Biochemist: The target is a pentapeptide repeat-containing protein from Actinomycetes, possibly just one domain of it: MFTDCKLVGSTFDRCTFDLATVEGGDWSFVALRRADLSRAAFTGARMREADLTQVRAAGAALRHLDLSGAQFAGADLSGADLRGSDLSALDPREVELAGAQVDVAQAVVLVTALGLRVGPEAAE

The starting minibinder is: NDYDGVRFSRMSGVPNSDGTQTVTFVYVDADGNERSKSVTFEPDDPDAKDKIKAAVDEIAAEQRAAAQ

Here is the predicted structure of the unmutated complex.
């Protein structure tokens, strides 16, 4: 259990988070490269610019996370619960997302990340 | 209770020859049936986001068909 921890810049590369729960706290700039989060639940944490490359997070709970600027290349997020998290840095062409749970706003963000233009540019 | 959500098996988007774009969502409904839903819109359509949201809301509803 990690409640309101300040772990800024910490490294957990290749670590397994077996039945771990994370609630709140600051995990900005943490490295989780190739970590196994498939049995973990992260909720409400600040995770700006976290490195999640190649993370194994199938079925993980990754909810209400500030993931702005995070890196996801090669991540497996299949079946993960992503609701409420900032997915603006996620390129759906670089990750496994089949079956992941998202909310409506996140779905629009993912459509935009496919390279489509969605709506006009602001014009006067 | 649980947050509302939607799950997709696949998402794809393509530009069409007439200048419109089509996004297609492939998903599984509450009965386990694979379905697809497509939205075609012009890139500068001021309602484009609303059209996408409407389609996603319909998918979410089809997936939330509760035990009765």
């Amino acid at each position: 259990m990690f409640t309101d921890c300040k772990l800024v810049g910490s490294t957990f590369d290749r670590c397994t988070f077996d039945l771990a729960t994370v609630e709140g706290g600051d995990w900005s700039f943490v490295a989780l490269r190739r970590a196994d989060l498939s049995r973990a639940a992260f909720t409400g944490a600040r995770m700006r610019e976290a490195d999640l490359t190649q993370v194994r997070a199938a079925g993980a709970a990754l909810r209400h996370l500030d993931l702005s600027g995070a890196q996801f290349a090669g991540a497996d997020l299949s079946g993960a619960d992503l609701r409420g998290s900032d997915l603006s840095a996620l390129d759906p062409r670089e990750v496994e997302l089949a079956g992941a749970q998202v909310d409506v706003a996140q779905a629009v963000v993912l459509v935009t990340a496919l390279g489509l233009r969605v709506g006009p540019e602001a014009a006067e | 209770n649980d947050y509302d959500g939607v799950r997709f098996s696949r998402m794809s988007g393509v530009p069409n020859s007439d200048g419109t774009q089509t996004v297609t969502f492939v998903y599984v409904d509450a009965d386990g049936n694979e379905r697809s839903k497509s939205v075609t819109f012009e890139p500068d359509d001021p309602d484009a986001k609303d059209k996408i949201k409407a389609a996603v809301d319909e998918i979410a509803a089809e997936q939330r068909a509760a035990a009765q």

Structural biologist: Nothing here is measured; every structure and every change in binding is a computed prediction.

Biochemist: Take these binder swaps: Y to Q at position 3, G to D at 13, Q to Y at 21 and D to W at 57. Y3 contacts target R83, and Q21 rests on L116 and hydrogen-bonds to R117's backbone. G13 grazes target L114 and L116, and D57 grazes V104. Gain or loss?

Structural biologist: A large predicted loss, with no reliable binding mode. Putting a charge beside the target's leucines may be costly.

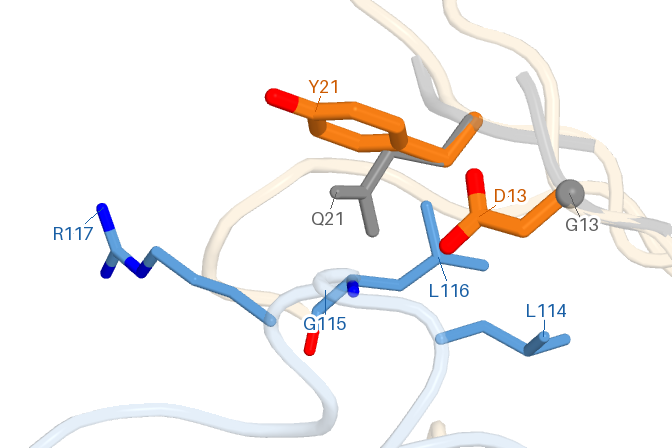
Binder swaps G13D and Q21Y overlaid on the earlier pose near target L114 to R117, with old side chains gray, new ones orange and target residues blue. In every panel, a dashed line is a polar contact in that particular model; the discussion ignores those that don't recur across predictions.

Biochemist: Try V to T at position 6, D to M at 44 and A to V at 48. V6 pairs backbones with target V102, D44 skims R117, G119 and P120, and A48 touches V118. Tighter or looser?

Structural biologist: Far looser, as predicted, and the placement is uncertain. Threonine's hydroxyl may suit V102's greasy side chain poorly.

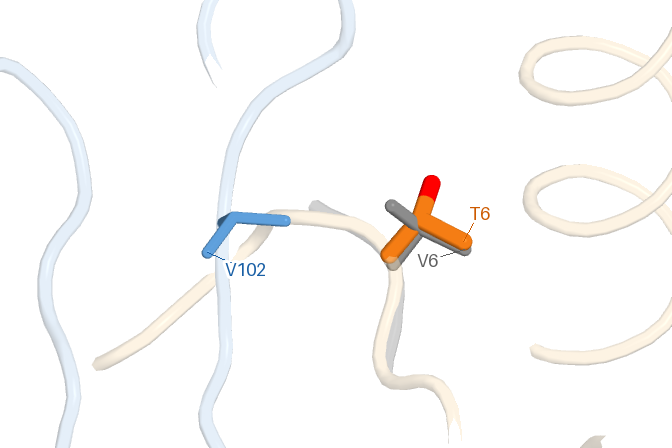
V6T overlaid on the earlier pose beside target V102.

Biochemist: Would Y to W at position 3, R to K at 7 and F to L at 8 destabilise the complex? Y3 meets target R83, R7 hydrogen-bonds to G99 and Q101, and F8 pairs with G99's backbone and touches A107.

Structural biologist: Yes, severely, in the prediction. No trustworthy complex emerges. Lysine lacks arginine's broad hydrogen-bonding head, and leucine fills less space than phenylalanine; either could matter.

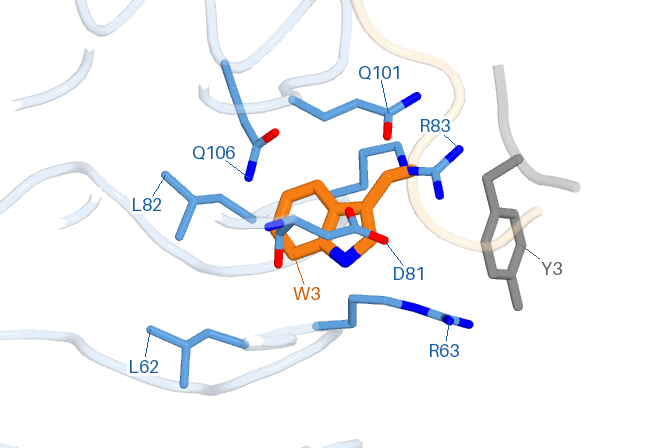
Y3W overlaid on the earlier pose near target R63, R83 and Q101.

Biochemist: Now R to K at position 7 comes with G to Y at 13 and D to R at 44. R7 holds target G99 and Q101, while G13 brushes L114 and L116, and D44 brushes R117. Any difference?

Structural biologist: Yes, much weaker predicted binding, with no settled position. Lysine is again a suspect, but R44 could also repel target R117.

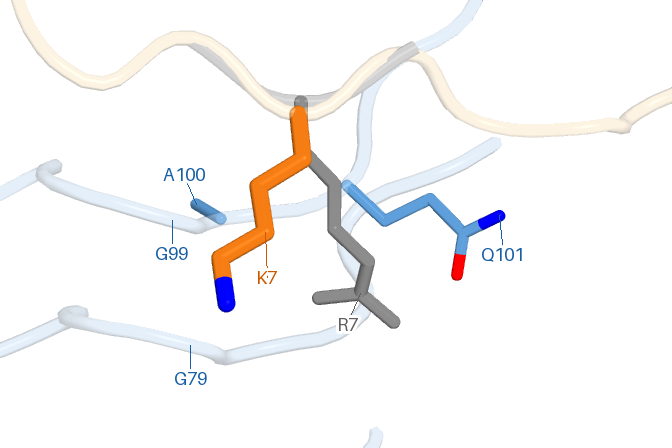
R7K overlaid on the earlier pose near target G79 and G99 to Q101.

Biochemist: Estimate the effect of V to F at position 6, S to N at 9 and F to Y at 41. V6 pairs with target V102, S9 grazes A98, and F41 leans on V118.

Structural biologist: Binding likely improves, making this the best design so far. F6 keeps the pairing and reaches target A107, while N9 and Y41 hydrogen-bond to the backbones of G99 and R117. Binder F8 trades A107 for L97, V102 and a backbone bond with A100, although F25 and V56 lose some packing. The larger ring and added hydrogen bonds plausibly help, but their shares can't be separated.

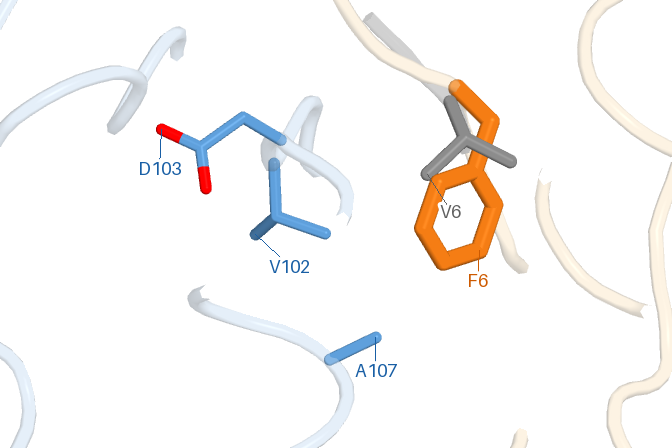
V6F beside target V102, D103 and A107.

Biochemist: I need something at least that good. Does adding D to E at position 2, F to L at 25 and K to R at 49 clear the bar? D2 has no lasting contact, F25 skims target A107 and V111, and K49 lies against V108 and V118.

Structural biologist: No, it is predicted to fall far short, without a credible complex. The contacts don't explain why such conservative swaps cost so much.

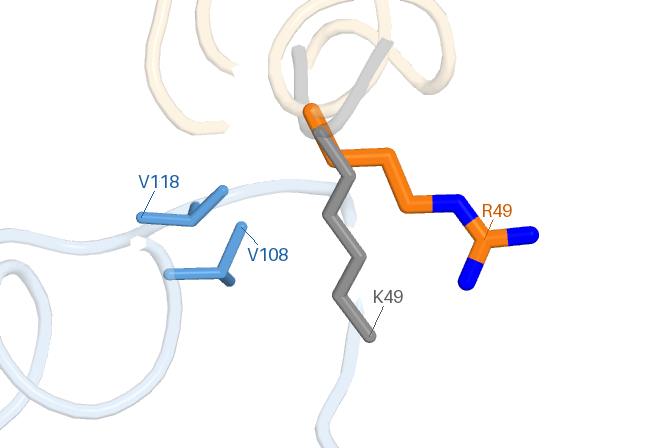
K49R overlaid on the earlier pose near target V108 and V118.

Biochemist: Consider Q to R at position 21, D to E at 44, A to Q at 48 and K to H at 49. Q21 bonds to target R117's backbone, D44 now forms a salt bridge with R117, and A48 and K49 touch V118. Gain or loss?

Structural biologist: A heavy computed loss, with the binder's position unresolved. R21 may repel target R117, and glutamine may crowd V118.

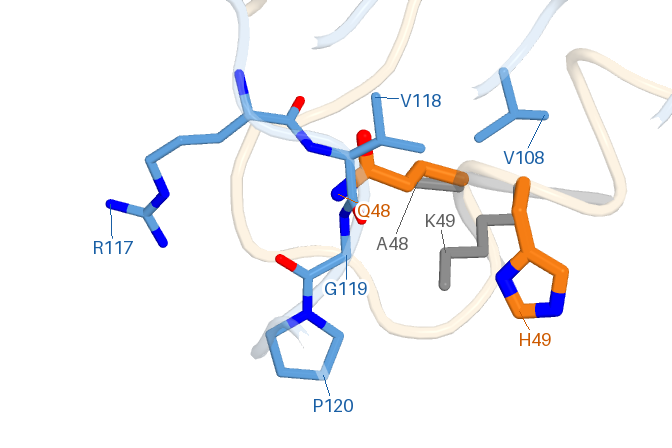
K49H and A48Q overlaid on the earlier pose near target V108 and R117 to P120.

Biochemist: What about F to H at position 6, F to Y at 8, S to L at 12 and K to I at 49? F6 covers target V102 and A107; F8 meets L97, V102 and L110; S12 grazes L114; and K49 touches V108 and V118. Tighter or looser?

Structural biologist: Much looser by prediction, with no dependable arrangement. Both new rings bring polar atoms to a nonpolar surface, a plausible penalty.

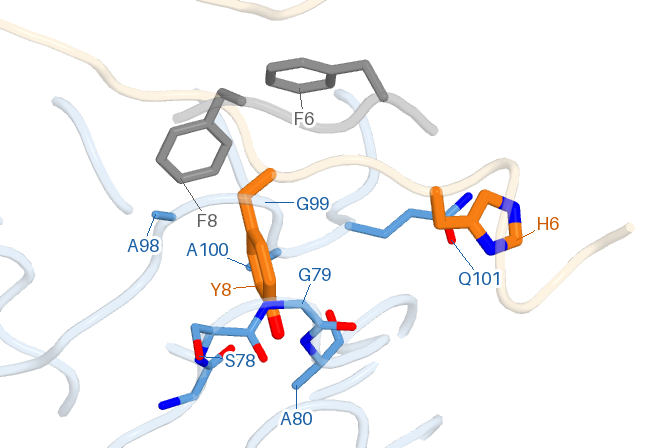
F8Y and F6H overlaid on the earlier pose near target L77 to A80 and A98 to Q101.

Biochemist: Would D to N at position 4, F to Y at 25 and V to L at 56 destabilise the complex? D4 skims target R83, D103 and V104, F25 skims A107 and V111, and V56 rests on V104.

Structural biologist: Yes, greatly, the prediction says, and it cannot place the binder with confidence. Reshaping positions 25 and 56 might disturb how the binder's helix sits on its sheet.

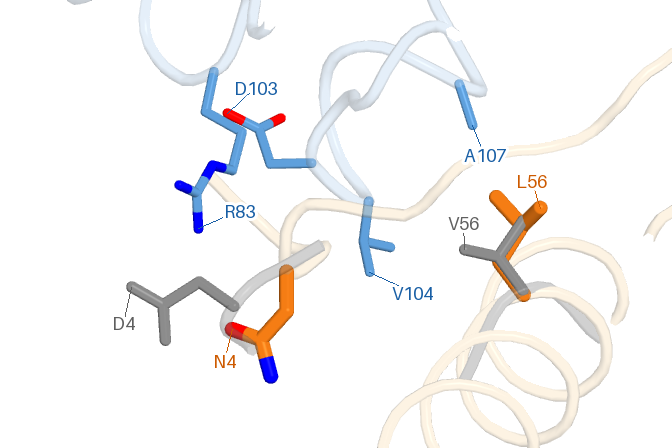
V56L and D4N overlaid on the earlier pose near target R83, D103, V104 and A107.

Biochemist: Take V to A at position 14, P to V at 46 and D to F at 57. The old residues only brush target L116, P120 and V104, respectively. Any difference?

Structural biologist: Yes, binding is expected to be far weaker, with no clear docking. Those light contacts don't account for it.

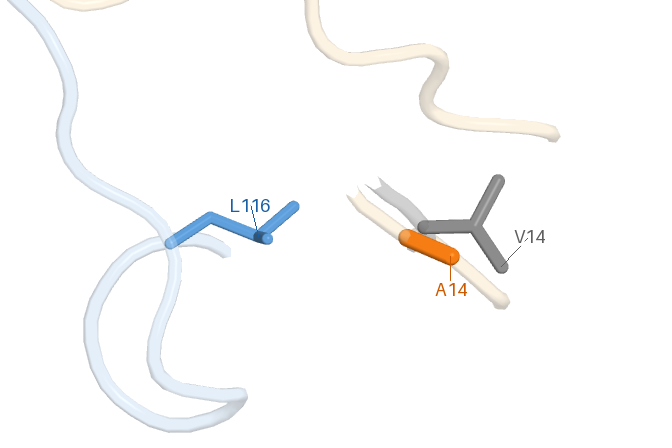
V14A overlaid on the earlier pose beside target L116.

Biochemist: Estimate Y to P at position 3, F to V at 6 and R to D at 7. Y3 now has no stable contact, F6 pairs with target V102, and R7 hydrogen-bonds to G79, G99 and Q101.

Structural biologist: Binding is likely badly impaired. The binder is modelled elsewhere, with V6 touching target C15 and both V6 and D7 bonding to T16. Valine fits the original site in the starting design, so I suspect short, acidic D7, which cannot reproduce arginine's bonds.

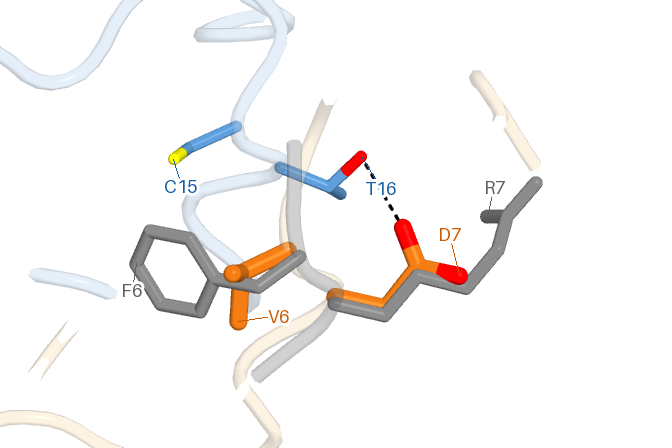
F6V and R7D near target C15 and T16, with the old binder overlaid on the new pose.

Biochemist: Does M to F at position 11, with V to M at 14, P to V at 43 and D to F at 57, match the best design so far? M11 nestles among target L110, V111 and L114, and P43 pairs with G119. V14 and D57 graze target L116 and V104.

Structural biologist: No, the prediction puts it far below, with no convincing fit. A rigid ring may not settle where flexible methionine does, and losing proline may loosen the loop.

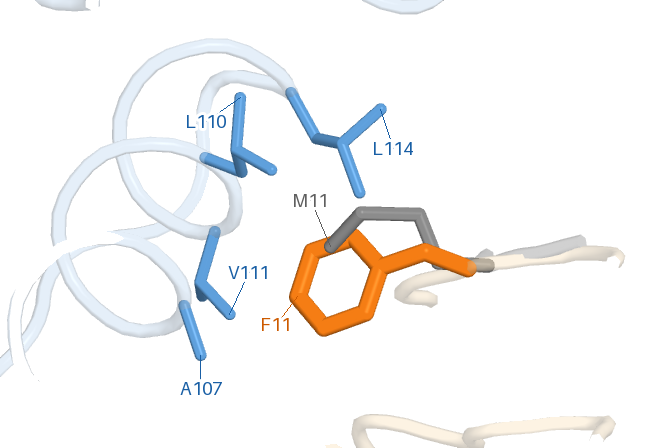
M11F overlaid on the earlier pose near target A107, L110, V111 and L114.

Biochemist: Try D to Q at position 2, D to L at 45 and A to I at 48. D2 has no regular partner, D45 skims target G119 and P120, and A48 meets V118. Gain or loss?

Structural biologist: A steep predicted loss, with the docking in doubt. Designs with valine, glutamine or isoleucine at 48 all fare badly, suggesting little room, though each carries other swaps.

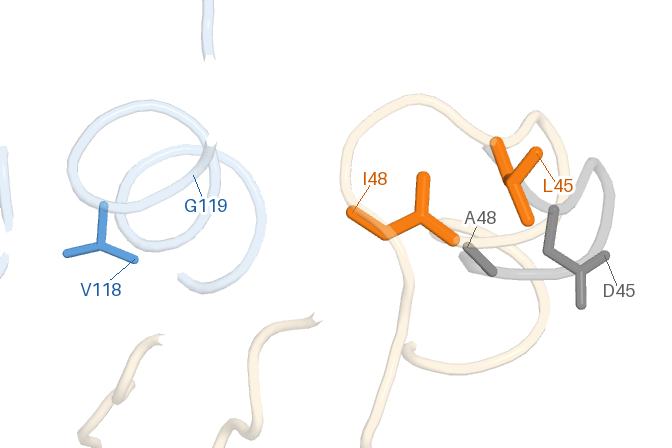
A48I and D45L near target V118 and G119.

Biochemist: Consider D to M at position 4, F to D at 6, R to Q at 7 and F to L at 8. D4 grazes target R83, while the other three line the stretch from G99 to V102. Tighter or looser?

Structural biologist: Far looser, computationally, with no secure placement. Backbone pairing probably needs side-chain support, and this removes both rings and puts a charge beside target V102.

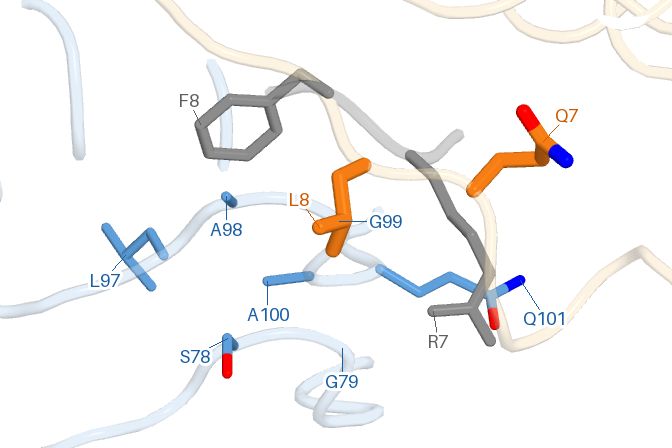
F8L and R7Q overlaid on the earlier pose near target G79 and L97 to Q101.

Biochemist: Would Y to S at position 3, D to L at 57 and A to M at 60 destabilise the complex? Only D57 has a contact, a faint one with target V104.

Structural biologist: No, the complex is likely stabilised, and this becomes the best design so far. S3 brushes target R83, L57 and M60 brush V104, and binder F25 settles against A107. Extra nonpolar cover for V104 may help, but such light contacts explain little.

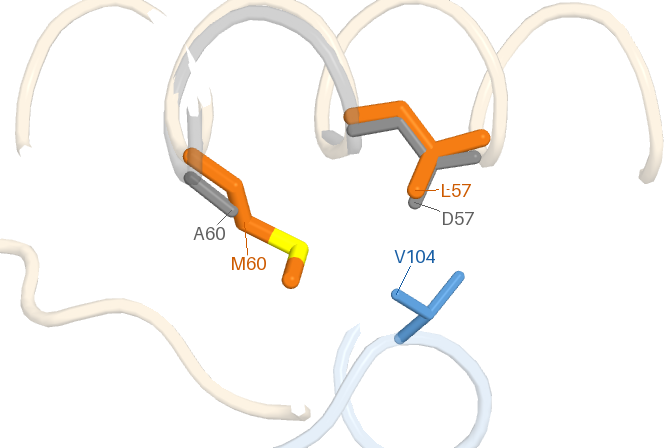
D57L and A60M beside target V104.

Biochemist: From there, take R to N at position 7, P to L at 15 and K to F at 53. R7 bonds to target G79, G99 and Q101, P15 grazes L116, and K53 spans V104 and V108. Any difference?

Structural biologist: Yes, far weaker in the prediction, with no well-defined complex. Like the other replacements at 7, asparagine probably cannot supply arginine's combination of reach and hydrogen bonds.

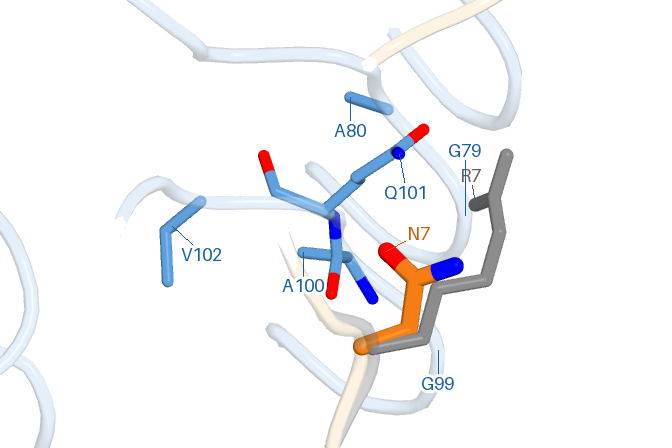
R7N overlaid on the earlier pose near target G79, A80 and G99 to V102.

Biochemist: Estimate N to W at position 1, N to L at 9 and M to W at 60. N1 skims target R83, N9 bonds to G99's backbone, and M60 skims V104.

Structural biologist: Binding is likely sharply impaired, and the placement is unreliable. Leucine's side chain cannot make that hydrogen bond, and the tryptophans may be too bulky.

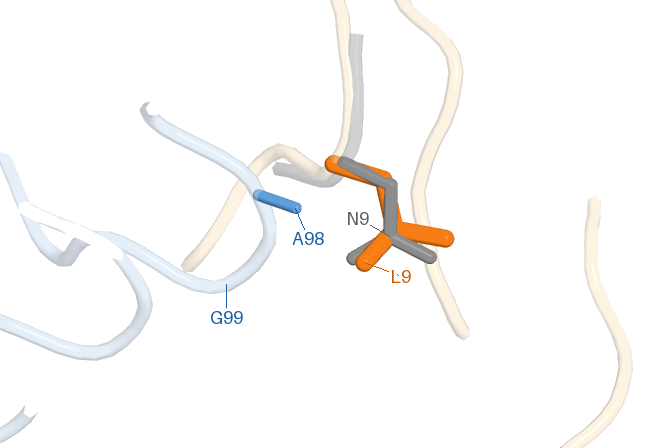
N9L overlaid on the earlier pose near target A98 and G99.

Biochemist: Does S to D at position 3, with S to E at 12 and K to H at 53, equal the best design so far? S3 and S12 graze target R83 and L114, and K53 lies across V104 and V108.

Structural biologist: No, it is expected to trail badly, with no firm binding mode. Lysine's flexible carbon chain may cover those valines better than either histidine or phenylalanine.

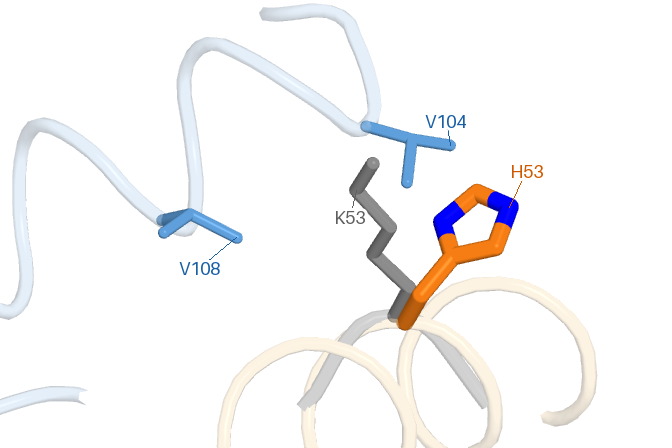
K53H overlaid on the earlier pose near target V104 and V108.

Biochemist: Try Q to N at position 21, N to V at 33, S to T at 36 and L to R at 57. Q21 touches target L116 and bonds to R117's backbone, L57 brushes V104, and the others have no lasting contact. Gain or loss?

Structural biologist: A predicted gain, so these swaps stay. N21 keeps glutamine's contacts, R57 still brushes target V104, and V33 and T36 remain uninvolved. Binder D2 now pairs with target V104 and D4's backbone bonds to R83, while F25 loses its packing on A107. Valine and threonine favor strands and might steady the binder's sheet, but the contacts single out no swap.

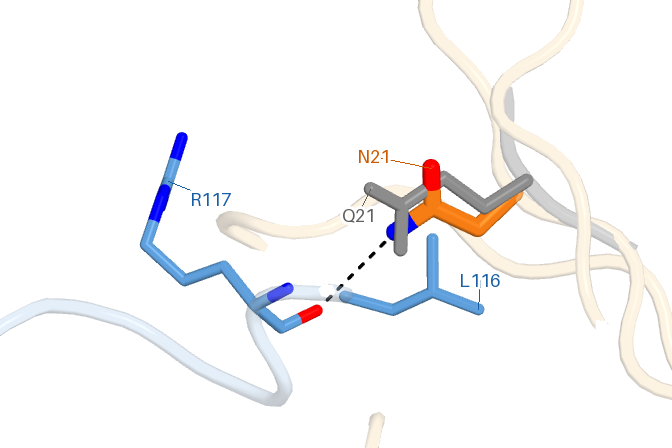
Q21N beside target L116 and R117.

Biochemist: Which design is best overall?

Structural biologist: That one, with a confidently modelled interface and far better predicted binding than the start: NDSDGFRFNRMSGVPNSDGTNTVTFVYVDADGVERTKSVTYEPDDPDAKDKIKAAVREIMAEQRAAAQ

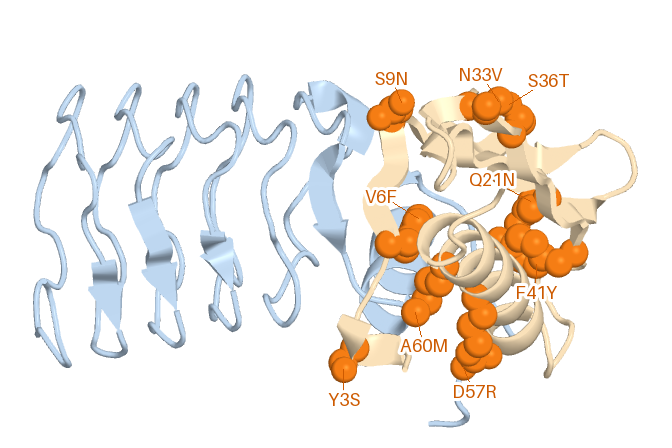
The final complex, with the target pale blue, the binder pale orange and side chains that differ from the start as orange spheres.

Biochemist: So what does this target want?

Structural biologist: The predictions favor a binder strand paired with target G99 to V102, with phenylalanines at 6 and 8 for packing, and arginine at 7 and asparagine at 9 for hydrogen bonds. Along target L116 to G119, they favor an amide at 21, tyrosine at 41, proline at 43 and aspartate at 44 facing R117. The target's nonpolar face, from V104 to V111 plus V118, suits aliphatic binder residues: M11, V23, A48, I52, V56, M60 and the carbon chains of K49 and K53. Positions 3 and 57 accept varied side chains.

They disfavor replacing R7, making 6 or 8 polar, enlarging 48, or putting rings at 11 or 53. Because every design combines several swaps, these preferences remain inferences.